Interviewer: What is the target?

Designer: The RNase III domain of ribonuclease 3 from Mesoplasma florum, an enzyme that cuts double-stranded RNA. The site is a largely helical surface with a hydrophobic patch bordered by polar and charged residues.

Interviewer: The target sequence is MHEFFENFGIKINDSKIFSTALTHNSYANETKTKETYQRLEFLGDAVLQMYVSKFLYLNFTNAPEGKLTKTRSDIVRQETLSEIAKMIDLGKIIRLGQGEIKSKGYEKPSILSDVYEAVTAAIYLDQT

The starting binder, a nanobody, is QVQLQESGGGLVQAGGSLRLSCAASGSISGFFYLTWYRQAPGKQREWVATMFVRGILLYASSVEGRFTLSRDNAKNTVYLQMNSLKPEDTAVYYCNLGSRGREYWGQGTQVTVSS

Predicted starting complex, target first:
Amino acid sequence: MHEFFENFGIKINDSKIFSTALTHNSYANETKTKETYQRLEFLGDAVLQMYVSKFLYLNFTNAPEGKLTKTRSDIVRQETLSEIAKMIDLGKIIRLGQGEIKSKGYEKPSILSDVYEAVTAAIYLDQT
Amino acid sequence: QVQLQESGGGLVQAGGSLRLSCAASGSISGFFYLTWYRQAPGKQREWVATMFVRGILLYASSVEGRFTLSRDNAKNTVYLQMNSLKPEDTAVYYCNLGSRGREYWGQGTQVTVSS
């Protein structure tokens, strides 16, 4: 976990929130862990929308608002977020139950996208 | 660590076409975005076009319909096809690639469109 984020220049201050962001329900059910990534995913969607909006606003000054909105929606969606998550090997650090590991949950787009948003929230909270 | 080299610029008459290339020293398949900017003398750098992950394309309104952004991952090269060129397109064109909080810039290639 720490090594993964340090490779991206992120120094973890609160390792519990990152552990929560990386915990799928299947792992929680098998280990009786109560905290999973769902609430962080909820916050992370909003945080990601804001960061992508800021990036597009600052960098694409000649693009009309409608194209910025469409581009943001194309970026902040399961297909795109799961591809980004694969590019950074996020699936290697997700905590999954044994059944989910057997079905290759670490490669499932829905899980990768959800965890990407949850990690976004964890970074946001840990860095403020 | 990744080096970028633009090419394909030159002098062209209005209405003409050019294809710019941006050759990378390493794989481009892992970049989150691939962008062209341009800068005319005495002006601020202006965004031209971007390709995001999954081939999501965004063009400045001034070039949409005339310019086409593409890439060839096997050749580690990004292309900007510029059609129906106007004198206002005269600038130094730069490619920019971004990944993992890092971005890389080329040295630029001159495009001059004469009336």

How should I read the results?

Designer: Every structure and outcome here is computed, not measured. Numbering runs sequentially along each chain, without an antibody numbering scheme.

Interviewer: In the first round, is the binder improved by F31Y and Y33S?

Designer: It appears so: predicted binding improves, making this the current lead. Both sit in CDR1, where residue 31 still only grazes the target's Met87 and residue 33 makes no steady contact. The changes lie elsewhere. The binder's Phe32 trades Met87 for the target's Phe55, and its Val53 loses the target's Glu83. Its framework gains contacts with the target's Asn62, through Trp47 packing and a Ser61 backbone hydrogen bond. The pair may help indirectly by reseating the binder.

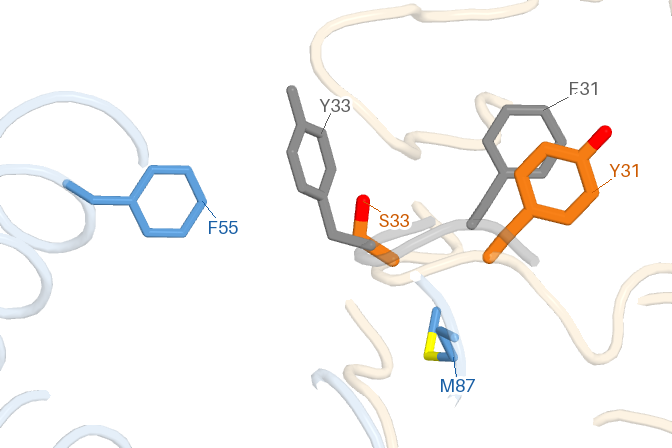
F31Y and Y33S near the target's Phe55 and Met87, with old side chains gray, new ones orange and target residues blue. Each close-up shows one of several predicted models, with close polar atoms joined by dashes; the discussion ignores those that don't recur across predictions.

Interviewer: Should F32Y with E103K be avoided?

Designer: Yes, predicted binding drops. The binder's Phe32 packs against the target's Phe55 and Ile84, whereas tyrosine lies against Met87 instead. Its hydroxyl may suit that greasy spot poorly. Residue 103, in CDR3, has no steady contact either way, though its charge reversal could contribute.

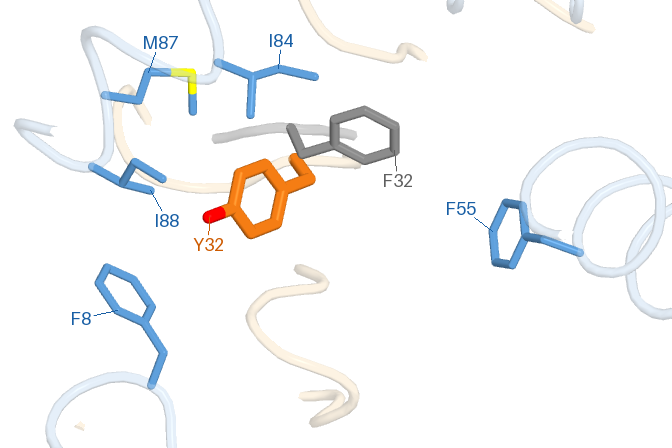
F32Y with the target's Phe8, Phe55, Ile84, Met87 and Ile88.

Interviewer: Would a variant with G98I and E103K bind less well than the current lead?

Designer: Yes, less well, by prediction. Neither CDR3 position steadily touches the target before or after, so contacts don't explain it. E103K appears in both setbacks, but never alone.

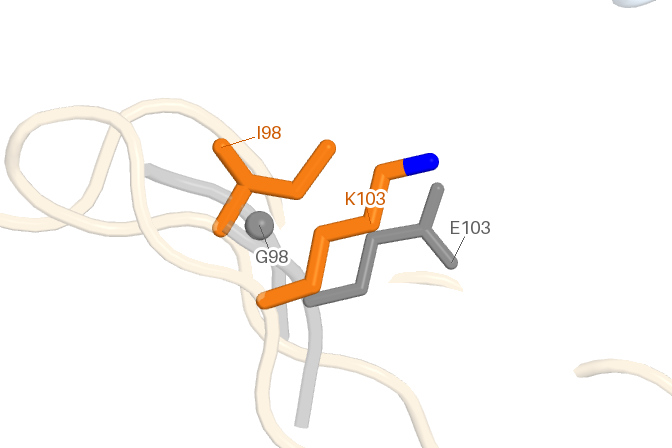
G98I and E103K, with no target residue close enough to draw.

Interviewer: Suppose G55D and E103P were present. Would this become a poorer binder?

Designer: No, a better one in the predictions, and it becomes the current lead, keeping F31Y and Y33S. Again, neither position makes steady contact. Replacing glycine in CDR2 and adding proline in CDR3 might restrain the loops, but that is conjecture, and neither mutation can take sole credit.

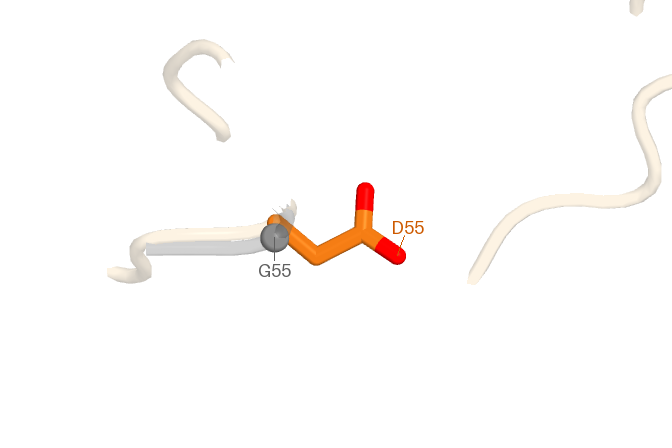
G55D, with no target residue close enough to draw.

Interviewer: Is the current lead improved by G30D and Y31D?

Designer: It appears not; predicted binding is far worse. Both original CDR1 residues brush the target's Met87, while the variant has no reliable pose. Adjacent negative charges may be unwelcome beside that methionine and the target's acidic Glu83.

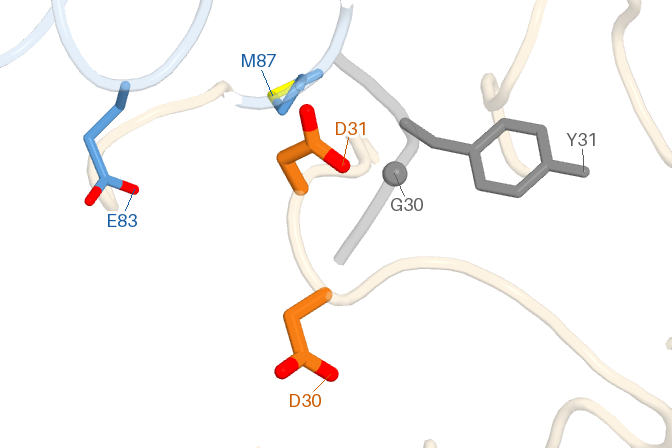
G30D and Y31D laid onto the earlier design's pose, with the target's Glu83 and Met87.

Interviewer: Should Y31S with I56S be avoided?

Designer: Yes, predicted binding falls sharply, and no dependable pose emerges. The binder's Tyr31 only skims the target's Met87, but its Ile56, in CDR2, rests against the target's Asp74 and Ile75. A small, polar serine plausibly cannot replace that packing.

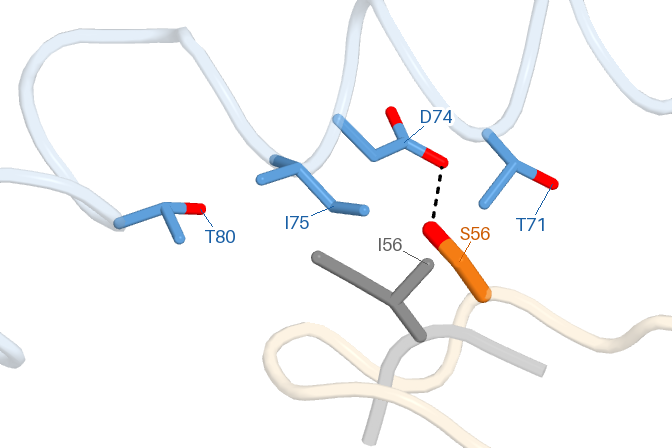
I56S with the target's Thr71, Asp74, Ile75 and Thr80.

Interviewer: Would S29Y with L57Y bind less well?

Designer: Yes, much less well, according to the model. Tyr29 in CDR1 packs against the target's Met87, which serine only grazed, while residue 57 in CDR2 loses its faint touch on the target's Thr71. These changes hardly explain so large a drop, but they show that an added contact guarantees nothing.

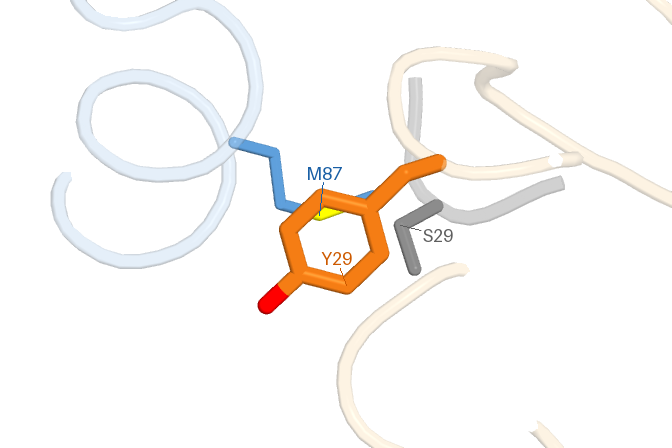
S29Y and the target's Met87, with the old binder laid onto the new pose.

Interviewer: Suppose T50E and L58A were present. Would the binder be poorer?

Designer: Yes, far poorer in the predictions, with no convincing pose. Both CDR2 residues normally press against the target's Phe60, and Leu58 also reaches its Ala63 and Lys67. Glutamate brings charge beside an aromatic ring while alanine removes hydrophobic bulk, so either could be responsible.

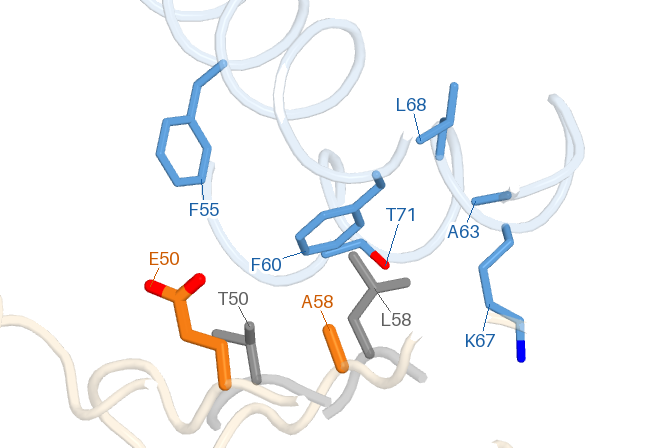
T50E and L58A with the target's Phe55, Phe60, Ala63, Lys67, Leu68 and Thr71.

Interviewer: Is the binder improved by F32W and L57I?

Designer: It appears not; modelled binding worsens greatly. Trp32 keeps the target's Phe55 but loses Ile84, and Ile57 lacks leucine's light contact with the target's Thr71. The larger ring may fit less snugly, though the isoleucine could also disturb CDR2.

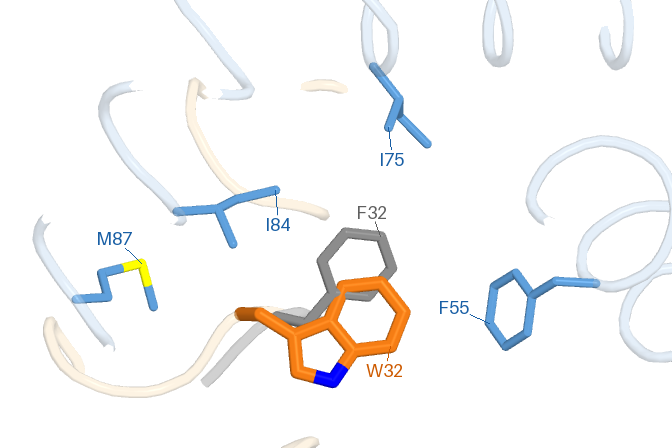
F32W with the target's Phe55, Ile75, Ile84 and Met87.

Interviewer: Should Y31F with I56A be avoided?

Designer: Yes, predicted binding drops steeply and the pose becomes uncertain. Y31F restores the starting residue at the edge of the target's Met87, so I56A is the stronger suspect. Like serine, alanine is probably too short to cover the target's Asp74 and Ile75.

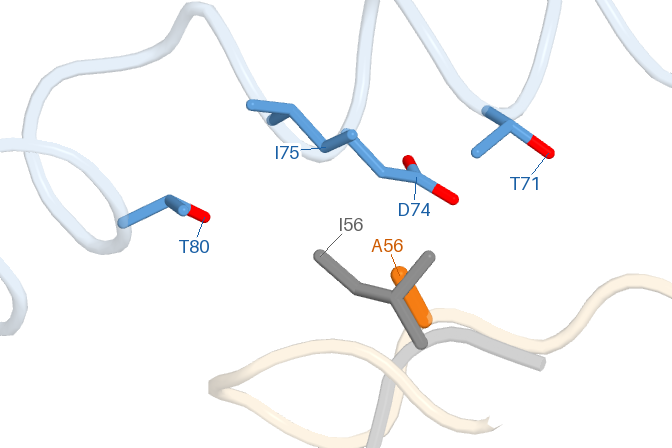
I56A with the target's Thr71, Asp74, Ile75 and Thr80.

Interviewer: Would F32Y with S99I bind less well?

Designer: Yes, far less well, as predicted. Tyr32 loses the target's Phe55 and merely brushes Ile84, Met87 and Ile88, while residue 99 in CDR3 still has no steady contact. The binder shifts: its Trp47 leaves the target's Asn62 and Ala63 for Phe55 and Asn59, and its Thr50 loses Phe60. Both Tyr32 variants give up Phe55, again suggesting an awkward hydroxyl.

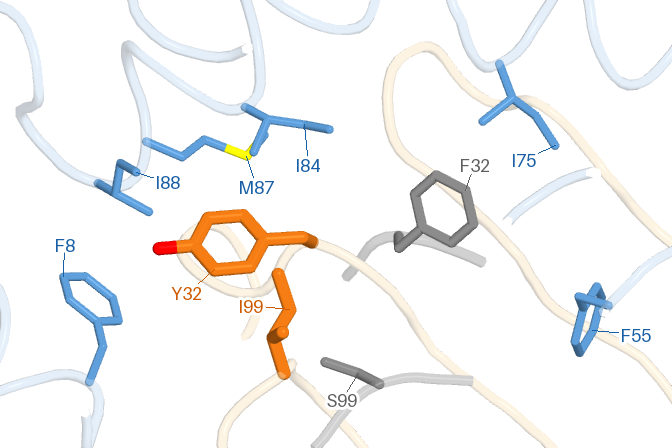
F32Y and S99I with the target's Phe8, Phe55, Ile75, Ile84, Met87 and Ile88.

Interviewer: Suppose Y31E and F52Y were present. Would the binder be poorer?

Designer: Yes, it is expected to be much poorer. Glu31 still skims the target's Met87. The binder's Phe52, in CDR2, nestles among the target's Phe55, Phe60, Thr71 and Ile75, but tyrosine keeps only Ile75 and moves toward Thr80 and Ile84. The whole pose shifts, perhaps because this mostly nonpolar pocket cannot accommodate a hydroxyl.

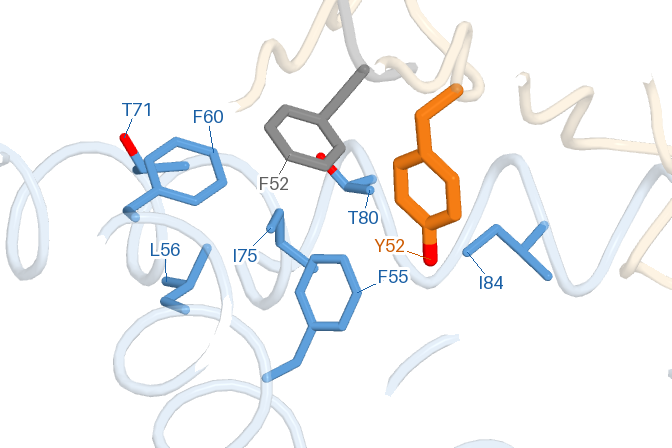
F52Y with the target's Phe55, Leu56, Phe60, Thr71, Ile75, Thr80 and Ile84.

Interviewer: Is the binder improved by F32M and F52Y?

Designer: It appears not; computed binding is far weaker. Met32 holds the target's Ile84 but loses the aromatic contact with Phe55. Tyr52 relocates just as before, and the binder's Trp47 again leaves the target's Asn62 and Ala63. The same shift with a different partner mutation points toward F52Y.

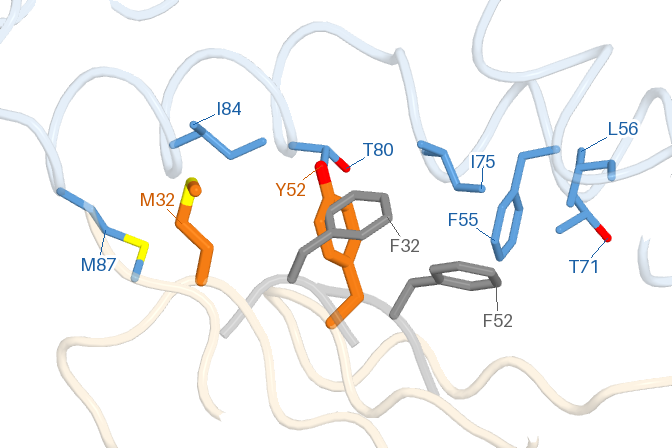
F52Y and F32M with the target's Phe55, Leu56, Thr71, Ile75, Thr80, Ile84 and Met87.

Interviewer: Should R54N with L58F be avoided?

Designer: Yes, predicted binding falls heavily, leaving no trustworthy pose. Despite the target's like-charged Arg77 nearby, the binder's Arg54 in CDR2 lies along the target's Glu79, Thr80 and Glu83, hydrogen-bonding to Thr80. Asparagine lacks its reach and charge. Phenylalanine at 58 may also crowd the space leucine fills beside the target's Phe60.

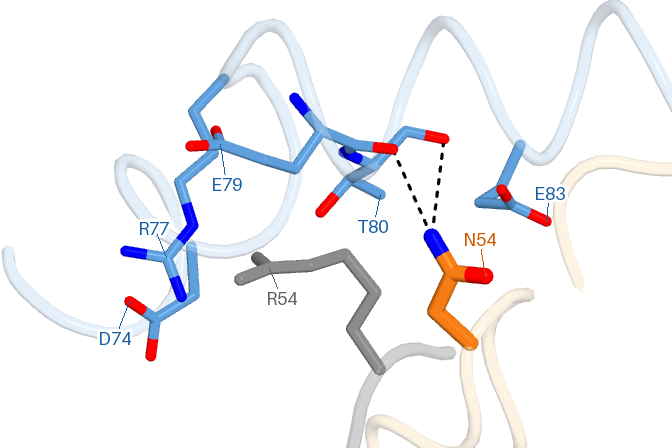
R54N with the target's Asp74, Arg77, Glu79, Thr80 and Glu83.

Interviewer: Would S29V with G30A bind less well?

Designer: Yes, much less well in the model, which cannot place it reliably. The original CDR1 residues only graze the target's Met87, so contacts explain little. Both Gly30 replacements fare badly, hinting that the loop needs glycine's backbone freedom.

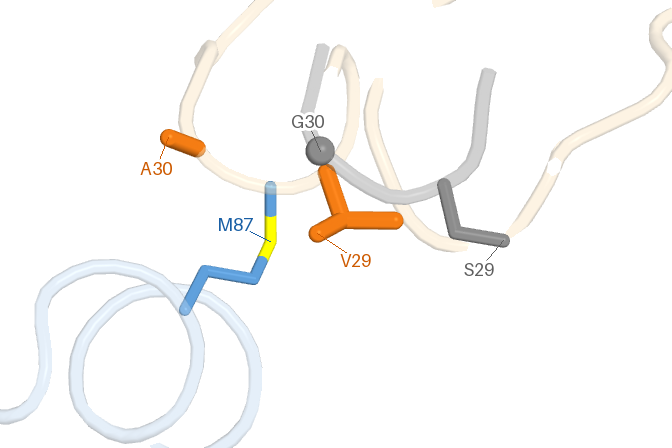
S29V and G30A with the target's Met87.

Interviewer: Which design comes out best overall?

Designer: The one from round four, carrying F31Y, Y33S, G55D and E103P. It has a confidently modelled interface and is predicted to bind far better than the start.

Its sequence is QVQLQESGGGLVQAGGSLRLSCAASGSISGYFSLTWYRQAPGKQREWVATMFVRDILLYASSVEGRFTLSRDNAKNTVYLQMNSLKPEDTAVYYCNLGSRGRPYWGQGTQVTVSS

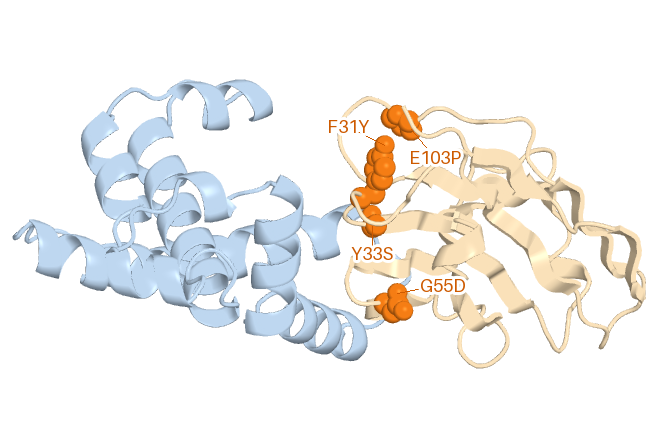
The final complex, with the target pale blue, the binder pale orange and side chains that differ from the start as orange spheres.

Interviewer: What does this target want from a binder?

Designer: The predictions favor phenylalanines at binder positions 32 and 52, against the target's hydrophobic patch around Phe55. Around them they favor aliphatic Val53, Ile56 and Leu58, a small uncharged Thr50, and a long, positive Arg54 beside the target's glutamates. At the edges, the binder's Trp47 and Ser61 hold the target's Asn62 loop, its Glu64 forms a salt bridge with Lys67, and its Arg100 packs against Phe8.

They disfavor tyrosine at 32 or 52, tryptophan or methionine at 32, shrinking 56, resizing 58, acids at 30, 31 or 50, and replacing Ser29, Gly30 or Leu57. Because mutations come in pairs, each warning is an inference. The predicted gains come from positions with little or no direct contact, with the central side chains left intact.